Researcher: The target is a nucleotidyltransferase domain-containing protein from a Blastocatellia bacterium.

Target sequence: MTSIPARRPNEPLRSAMPSFSSVTIEYFPNRRVWDALRAFVQQVRARHPEVERAIVFGSLVRNEAVPGSDVDLLLVLRESSLPFLDRLPVYTPSDFPVPVDVFPYTREEFARLLEERNPFLQRALSEGKEISGSEGE

Starting minibinder: DPHLYQYVRVFLKLIRDDPPGREQAARELAKILDMTVEEVYENSVEFLAAPPEQRARMAREARAGAAGEPPGSPAVRLFLFIADMERAVEAQ

Structure prediction before any mutation:
Amino acid sequence: MTSIPARRPNEPLRSAMPSFSSVTIEYFPNRRVWDALRAFVQQVRARHPEVERAIVFGSLVRNEAVPGSDVDLLLVLRESSLPFLDRLPVYTPSDFPVPVDVFPYTREEFARLLEERNPFLQRALSEGKEISGSEGE
Amino acid sequence: DPHLYQYVRVFLKLIRDDPPGREQAARELAKILDMTVEEVYENSVEFLAAPPEQRARMAREARAGAAGEPPGSPAVRLFLFIADMERAVEAQ
């Protein structure tokens, strides 16, 4: 809670507010969840450098505000020697504020799903938001 | 298996969208559950297609079938699988 927020809270709009889009951030359905996701992606990439991409999708990202909404996280791994289900404990966060399901595909699997126009992947890409782990910060 | 619920949760999402990778996941899950792949598919497809009242009936019937059975028996494993699916659907 900063000083006198928006002094004209009722208001007025703040589309002209120079502070970088606190309005935009507050419009996200759940800022705590997004902060936790970014932190997790940063952490999992640090521990598992084979993780190349992270794409968040699911109802929470779509702004379908339903209590109990979950988060789906697609990871693209450079490679993996594990069968698909065995990857889940490796790449799924613990103690996350909402349910998260991780879908850790290798680069080769991802490319194949894309080539086949797989409906699951198409949905993830059309609604998903990619989280950059190295976005110049 | 301490990760069974997580596997069931992810598997149900794969079943809904019919991606190619679901066959491998089904084989892995069948091995963990000591079930056939066909049993895994049939139970999960039926459970996902069922309305809530029918899901509750499936869970009650599985529990009744497991009653009095030893741990690790097929009836107990089926009940635990259906219970995990019920939990997964409720969480979604």
């Amino acid at each position: 809670m900063t000083s006198i927020p928006a002094r004209r809270p009722n208001e007025p709009l703040r589309s002209a507010m120079p502070s970088f889009s606190s309005v935009t951030i507050e419009y996200f359905p759940n800022r705590r969840v997004w902060d936790a996701l970014r932190a997790f992606v940063q952490q999992v990439r640090a521990r598992h450098p084979e993780v190349e991409r992270a794409i968040v999708f699911g109802s929470l990202v779509r702004n379908e505000a339903v209590p109990g909404s979950d988060v789906d996280l697609l990871l693209v791994l450079r490679e993996s020697s594990l069968p698909f289900l065995d990857r889940l404990p490796v790449y799924t966060p613990s103690d996350f504020p909402v349910p998260v399901d991780v879908f850790p595909y290798t680069r080769e699997e991802f490319a194949r799903l894309l080539e086949e126009r797989n409906p699951f992947l198409q949905r993830a890409l059309s609604e998903g938001k990619e989280i950059s782990g190295s976005e110049g910060e | 298996d301490p990760h069974l619920y997580q596997y069931v949760r992810v598997f149900l999402k794969l079943i809904r969208d019919d991606p190619p990778g679901r066959e491998q996941a089904a084989r892995e899950l069948a091995k963990i559950l000591d079930m056939t792949v066909e049993e895994v598919y049939e139970n999960s497809v039926e459970f996902l297609a069922a309305p809530p009242e029918q899901r509750a009936r499936m869970a009650r019937e599985a529990r009744a079938g497991a009653a009095g059975e030893p741990p690790g028996s097929p009836a107990v494993r089926l009940f635990l699988f259906i219970a995990d699916m019920e939990r997964a659907v409720e969480a979604q």

Modeller: All the structures and effects on binding here come from computation, not experiment.

Researcher: Is the Q24R variant predicted to bind worse than the starting design?

Modeller: No, it comes out equivalent. Gln24, in the binder's second helix, only grazes the target's Pro83 and Phe84. Arginine puts a positive charge near the target's Arg112, the binder shifts, and its Ala25 leaves the target's Leu85, all at no evident net cost. The starting design remains the current lead.

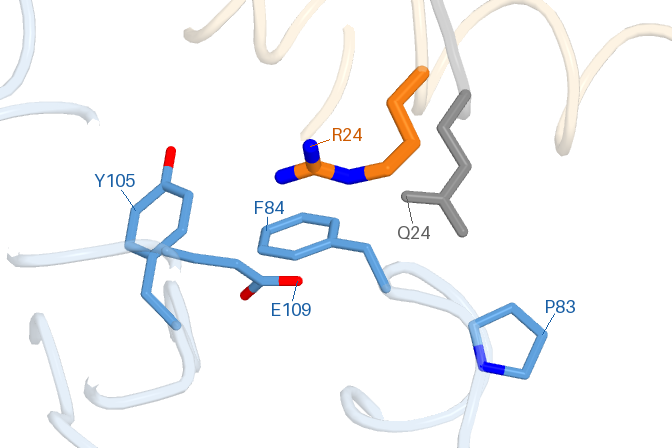
Q24R near the target's Pro83, Phe84, Tyr105 and Glu109, with the old side chain gray, the new one orange and target residues blue. Each close-up shows one of several predicted models, with close polar atoms joined by dashes; a bond that most other predictions lack is treated as absent in the text.

Researcher: Might D1M+L14I be expected to bind more poorly?

Modeller: Yes, much poorer binding is expected. The binder's Asp1 has no steady target contact, while its Leu14, in the first helix, rests against the target's Phe103. That makes Leu14 the likelier culprit, but the swaps come together, and there is no reliable model of the new complex to inspect.

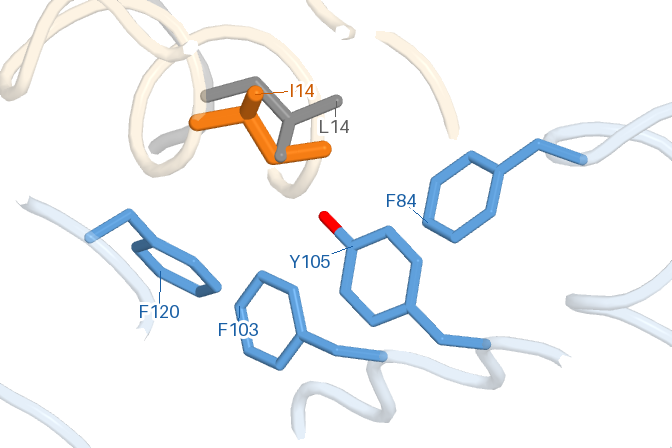
L14I with the target's Phe84, Phe103, Tyr105 and Phe120.

Researcher: Is P19E+E28P going to bind worse in the predictions?

Modeller: Yes, far worse, with no dependable placement on the target. Both sites lie in the binder's second helix. Pro19 merely brushes the target's Asn118 and Phe120, but Glu28 lies against the target's Pro83 and Leu85 and hydrogen-bonds to the backbone of Phe84 and Leu85. Proline cannot make those bonds and may distort the helix, though its share of the loss is unknown.

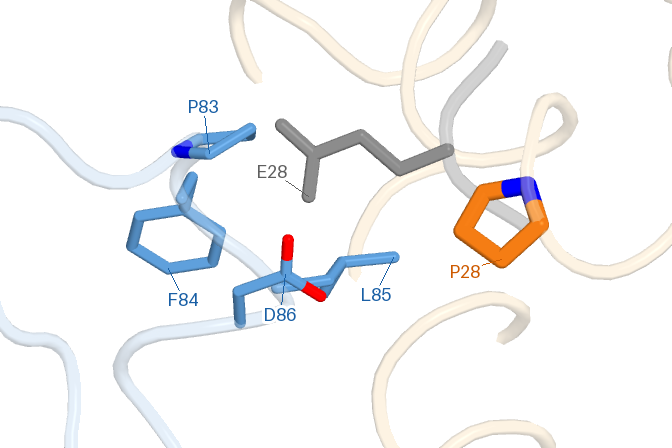
E28P beside the target's Pro83, Phe84, Leu85 and Asp86.

Researcher: Is predicted binding preserved, improved or reduced following Q6I?

Modeller: Preserved. Gln6, in the binder's first helix, touches the target's Leu88 and hydrogen-bonds to its backbone and to Thr92. Isoleucine keeps only the Leu88 contact, so either those bonds contribute little or nonpolar packing compensates. With no gain, the swap is not kept.

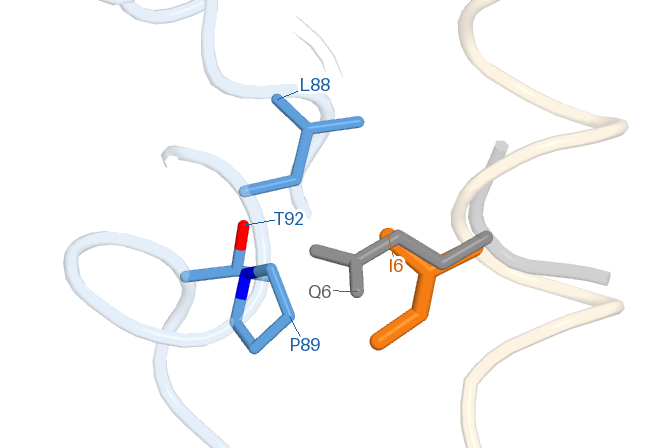
Q6I with the target's Leu88, Pro89 and Thr92.

Researcher: Is Q24K+L29I a weaker predicted binder than the current lead?

Modeller: Yes, it is weaker. Both positions are peripheral in the binder's second helix, with Gln24 skimming the target's Pro83 and Phe84, and Leu29 its Leu85. The variant has no trustworthy bound structure, and such light contacts don't explain the drop. Since arginine is tolerated at 24, positive charge alone is an unconvincing cause.

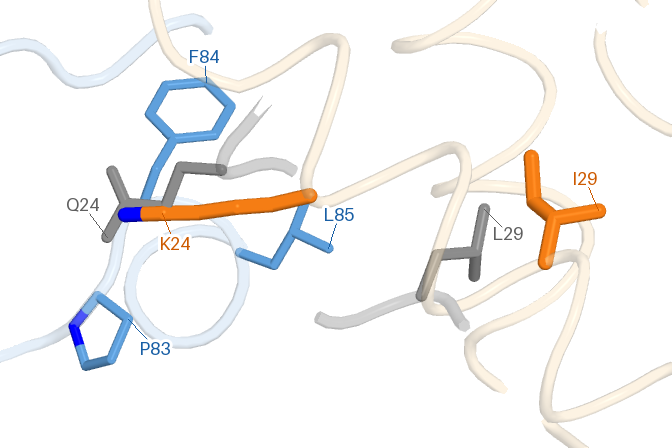
Q24K+L29I near the target's Pro83, Phe84 and Leu85.

Researcher: Would you expect poorer binding from V10A?

Modeller: Yes, poorer binding is expected. Val10, in the binder's first helix, fits against the target's Leu88, Asp101 and Phe103. Alanine scarcely reaches Leu88, and the binder's Gln6 stops packing there too. A new backbone hydrogen bond from the binder's Pro20 to the target's Tyr105 apparently cannot make up for the lost bulk.

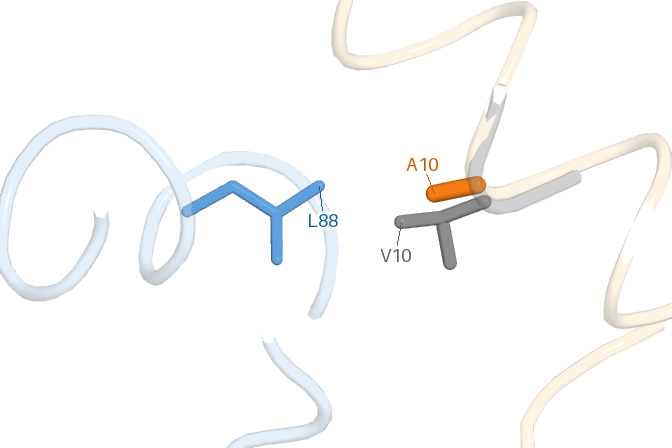
V10A beside the target's Leu88, with the old binder laid onto the new pose.

Researcher: Is D17Y+P20S going to bind worse, as modelled?

Modeller: No, better, and it becomes the current lead. Asp17, in the binder's first helix, touches the target's Phe120 and forms a salt bridge with Arg123; tyrosine packs against both. At binder position 20, proline's contact with the target's Leu113 gives way to a serine hydrogen bond with Glu116. The binder's Asp18 also bonds to the target's Asn118, while its Leu29 and Ile32 replace Ala25 against the target's Leu85. An aromatic ring plausibly suits Phe120, but either swap could supply the gain.

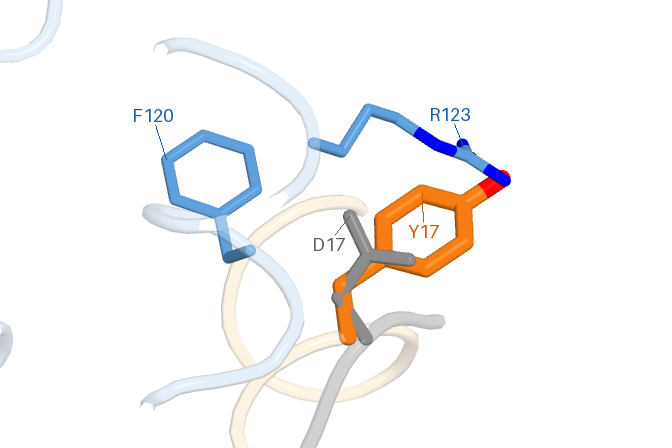
D17Y with the target's Phe120 and Arg123.

Researcher: Does P2E+L14F preserve, improve or reduce predicted binding?

Modeller: It reduces it sharply, leaving no credible bound arrangement. The binder's Pro2 has no lasting target contact, whereas its Leu14 now sits against the target's Phe84 and Phe103. A phenyl ring may be too bulky there, although P2E could also contribute.

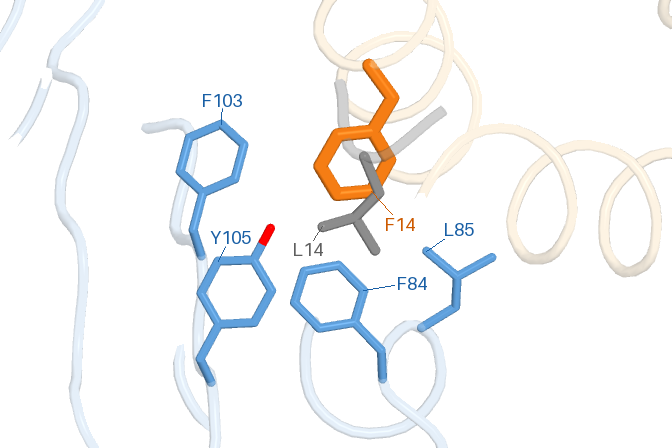
L14F among the target's Phe84, Leu85, Phe103 and Tyr105.

Researcher: Is Q6F+E28L predicted to be worse at binding than the current lead?

Modeller: Yes, far worse. In the current lead, the binder's Gln6 touches the target's Thr92, and its Glu28 still bonds to the backbone of the target's Phe84 and Leu85. Leucine cannot supply those bonds, and phenylalanine adds bulk at 6. Without a reliable complex, neither swap can be singled out.

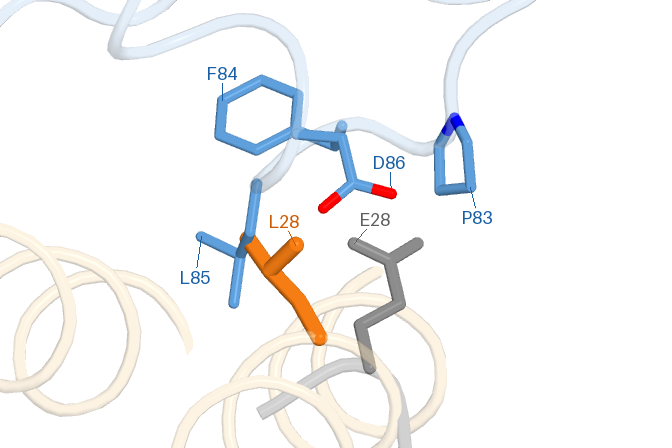
E28L by the target's Pro83, Phe84, Leu85 and Asp86, with the variant laid onto the earlier design's pose.

Researcher: Might E28I be expected to bind more poorly?

Modeller: Yes, much more poorly, and its position on the target is uncertain. This time the swap stands alone. The target's Phe84 and Leu85 have greasy side chains, but their backbone NH groups, at the start of a helix, need a hydrogen-bond acceptor. The binder's glutamate offers one and isoleucine does not, which probably explains the loss.

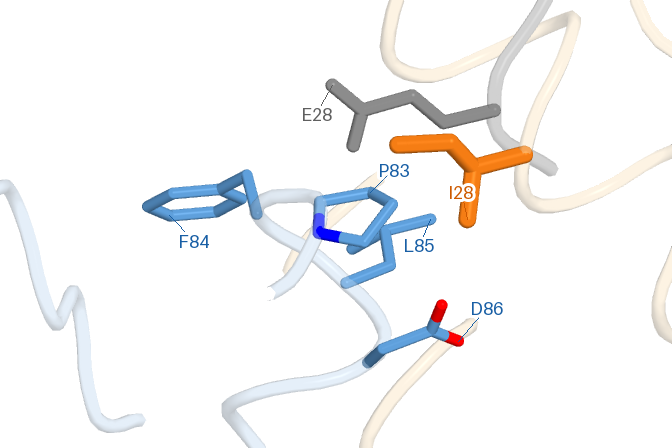
E28I next to the target's Pro83, Phe84, Leu85 and Asp86.

Researcher: Is Y17N going to bind worse in the model?

Modeller: Yes, far worse. Asparagine keeps the contact with the target's Phe120 but loses Arg123. The binder's His3 and Tyr7 also leave the target's Pro89, and its Val10 leaves Phe103, while its Gln24 gains backbone bonds to the target's Phe84 and Leu85. The binder still carries Ser20, so the tyrosine matters in its own right, perhaps by keeping the first helix seated.

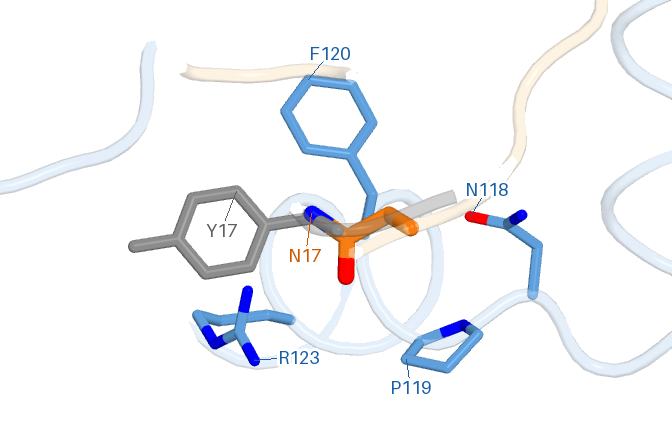
Y17N with the target's Asn118, Pro119, Phe120 and Arg123.

Researcher: Following E28Q, is predicted binding preserved, improved or reduced?

Modeller: Improved, so this is now the current lead. Glutamine retains the bonds to the backbone of the target's Phe84 and Leu85 and adds one to Asp86. Its neutral amide can both accept and donate hydrogen bonds, which likely suits that acidic neighbour better than glutamate does. Elsewhere, the binder's Val10 reaches the target's Phe84 and its Arg16 backbone bonds to Asn118. The binder's Asp18 gives up that asparagine, and its Leu29 and Ile32 leave the target's Leu85.

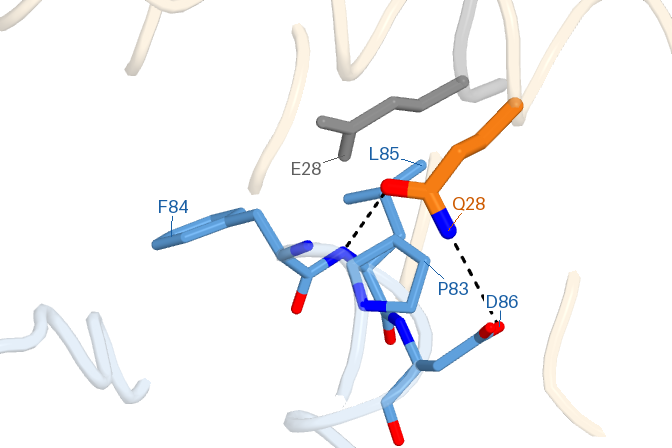
E28Q with the target's Pro83, Phe84, Leu85 and Asp86.

Researcher: Is H3I+Q28T a worse binder by prediction?

Modeller: Yes, much worse. The binder's His3, in its opening loop, rests on the target's Pro89, and isoleucine loses that contact. Threonine at 28 still touches the target's Leu85 but makes none of glutamine's hydrogen bonds, presumably being too short. The binder's Arg16 also detaches from the target's Asn118 and Phe120. Either swap, or both, may be responsible.

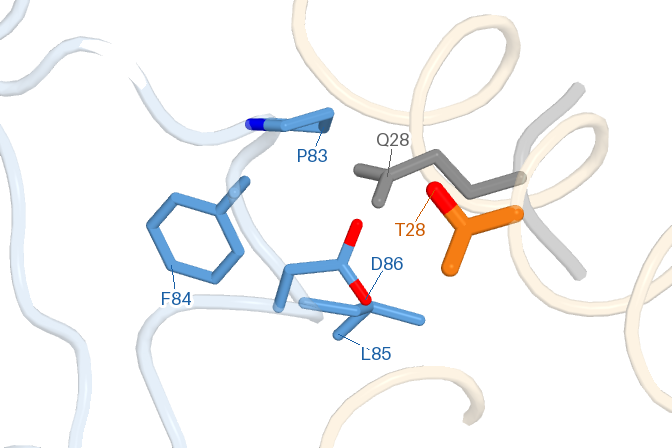
Q28T beside the target's Pro83, Phe84, Leu85 and Asp86.

Researcher: Should we expect Y17A to bind more poorly?

Modeller: Yes, far poorer binding is expected, with no convincing docked structure. In the current lead, the binder's Tyr17 nestles against the target's Phe57, Phe120 and Leu121. A methyl group presumably leaves that hydrophobic patch unfilled, consistent with the loss for the small asparagine.

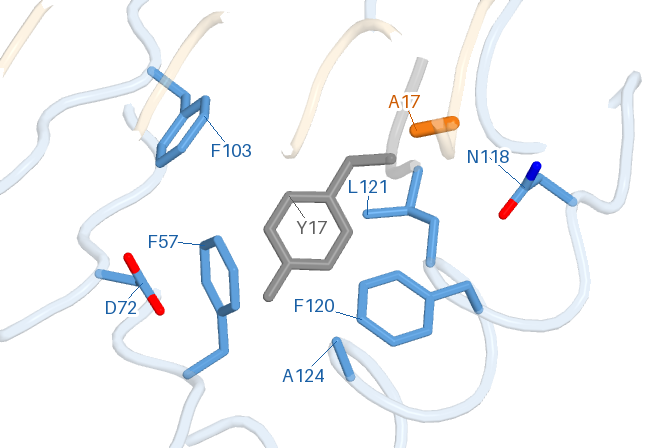
Y17A near the target's Phe57, Phe103, Phe120 and Leu121, with the variant laid onto the earlier design's pose.

Researcher: Is L14I by itself going to weaken predicted binding?

Modeller: Yes, greatly. Isoleucine touches the target's Phe84 and Phe103 just as leucine does, so the local contacts don't explain it. Farther off, the binder's Gln6 loses the target's Leu88 and Thr92, and its Val10 loses Phe84, while its Arg9 gains the target's Asp70 and its Leu29 gains Leu85. Branching close to the backbone may alter how the helix sits in this design.

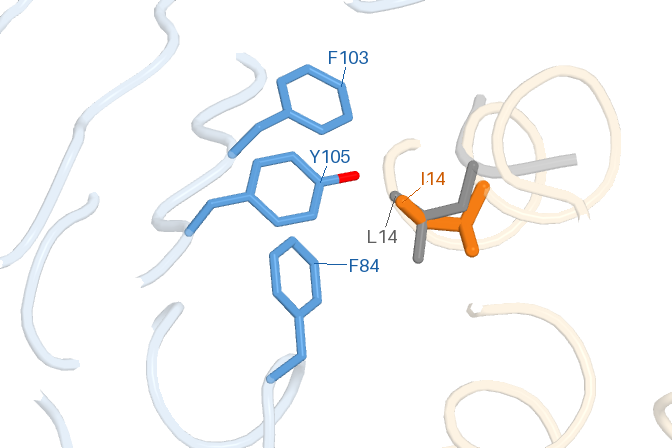
L14I against the target's Phe84, Phe103 and Tyr105.

Researcher: Is modelled binding preserved, improved or reduced with A25V?

Modeller: Greatly reduced. Ala25, in the binder's second helix, lies against the target's Leu85. Valine meets Phe84 instead, and the binder moves. Its Leu14 and Tyr17 gain contacts around the target's Asn118, Pro119 and Phe120, but its His3, Gln6 and Tyr7 lose contacts at the target's Leu88 and Pro89. There seems to be little room for a larger side chain.

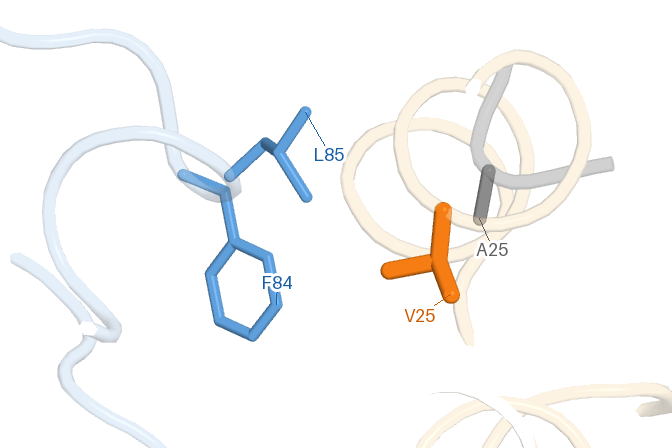
A25V by the target's Phe84 and Leu85, with the old binder laid onto the new pose.

Researcher: Is R9L+Y17M predicted to bind worse than the current lead?

Modeller: Yes, far worse, and no bound geometry can be trusted. Leucine cannot form the salt bridge that Arg9, in the binder's first helix, makes with the target's Asp101. Methionine is hydrophobic but lacks the flat ring that Tyr17 sets against the target's Phe57, Phe120 and Leu121. The two effects cannot be separated.

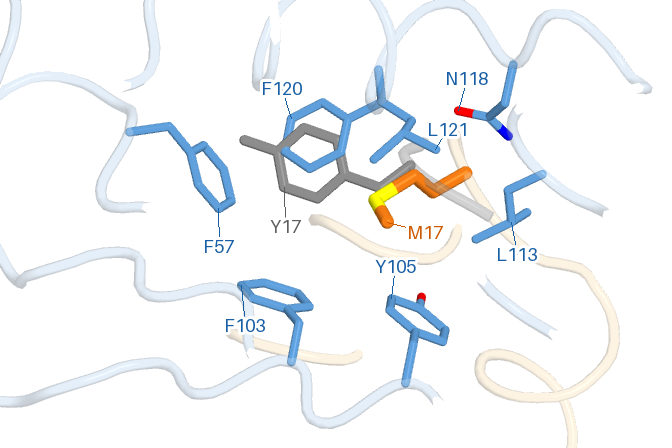
Y17M among the target's Phe57, Phe103, Phe120 and Leu121.

Researcher: Might L14I+Q28E be expected to bind more poorly?

Modeller: No, binding should be similar, so the current lead stays. Isoleucine keeps the target's Phe84 but loses Phe103, and glutamate keeps the backbone bonds but loses the bond to Asp86. The binder repositions, with its Tyr17 backbone bonding to that of the target's Phe120 and its Asp18 to Asn118. Separately, Ile14 and Glu28 each fare worse than the residues they replace, so the effects don't simply add. The altered placement may accommodate the pair.

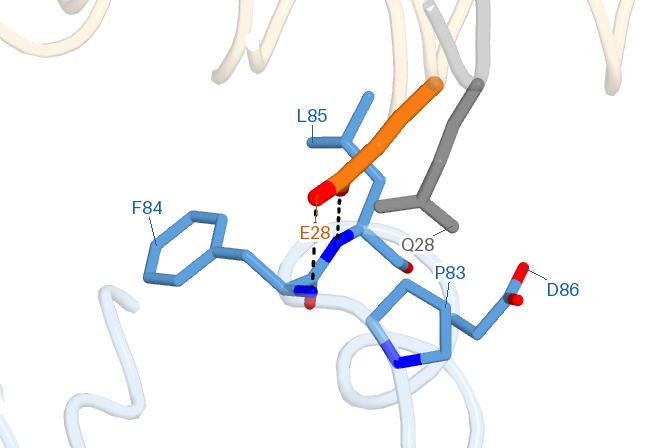
Q28E with the target's Pro83, Phe84, Leu85 and Asp86.

Researcher: Is Q6E+V10A going to bind worse, by the predictions?

Modeller: Yes, far worse. Glutamate at 6 keeps glutamine's contact with the target's Leu88 and its bond to Thr92. Alanine at 10 gives up the target's Phe84, Asp101 and Phe103 and hardly reaches Leu88, and the binder's Tyr17 loses the target's Phe57. This echoes V10A alone, although the added charge may contribute.

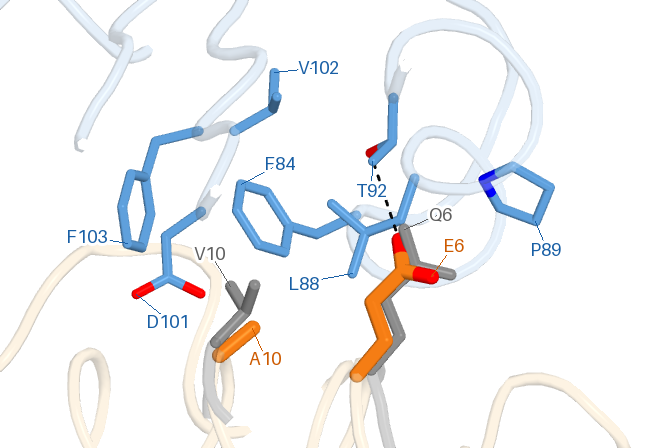
Q6E+V10A with the target's Phe84, Leu88, Thr92, Asp101 and Phe103.

Researcher: Which design is best overall?

Modeller: The one carrying D17Y+P20S+E28Q. It is predicted to bind far better than the starting design, with a confidently modelled interface.

Final sequence: DPHLYQYVRVFLKLIRYDPSGREQAARQLAKILDMTVEEVYENSVEFLAAPPEQRARMAREARAGAAGEPPGSPAVRLFLFIADMERAVEAQ

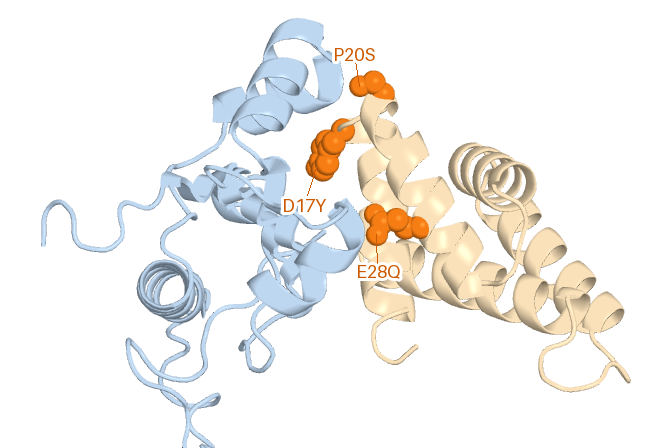
The whole final complex, with the target pale blue, the binder pale orange and side chains that differ from the start as orange spheres.

Researcher: What does this target want from a binder?

Modeller: The predictions favor a helix with well-fitted hydrophobic side chains: tyrosine at binder position 17 against the target's Phe57, Phe120 and Leu121, valine at 10 against Phe84, Leu88 and Phe103, and leucine at 14 against Phe84 and Phe103. In the second helix, they favor a small alanine at 25 and a long hydrogen-bond acceptor at 28 for the backbone of the target's Phe84 and Leu85, preferably glutamine, which also bonds to Asp86.

Around that core, the binder's Arg9 and Lys13 pair with the target's Asp101, Lys13 also with Asp70 and Asp72, and Ser20 bonds to the target's Arg112 and Glu116, though none is tested alone. Binder positions 6 and 24 tolerate some change. The predictions argue against shrinking 10 or 17, enlarging 25, or putting a nonpolar residue at 28, and isoleucine at 14 is tolerated only in one combination.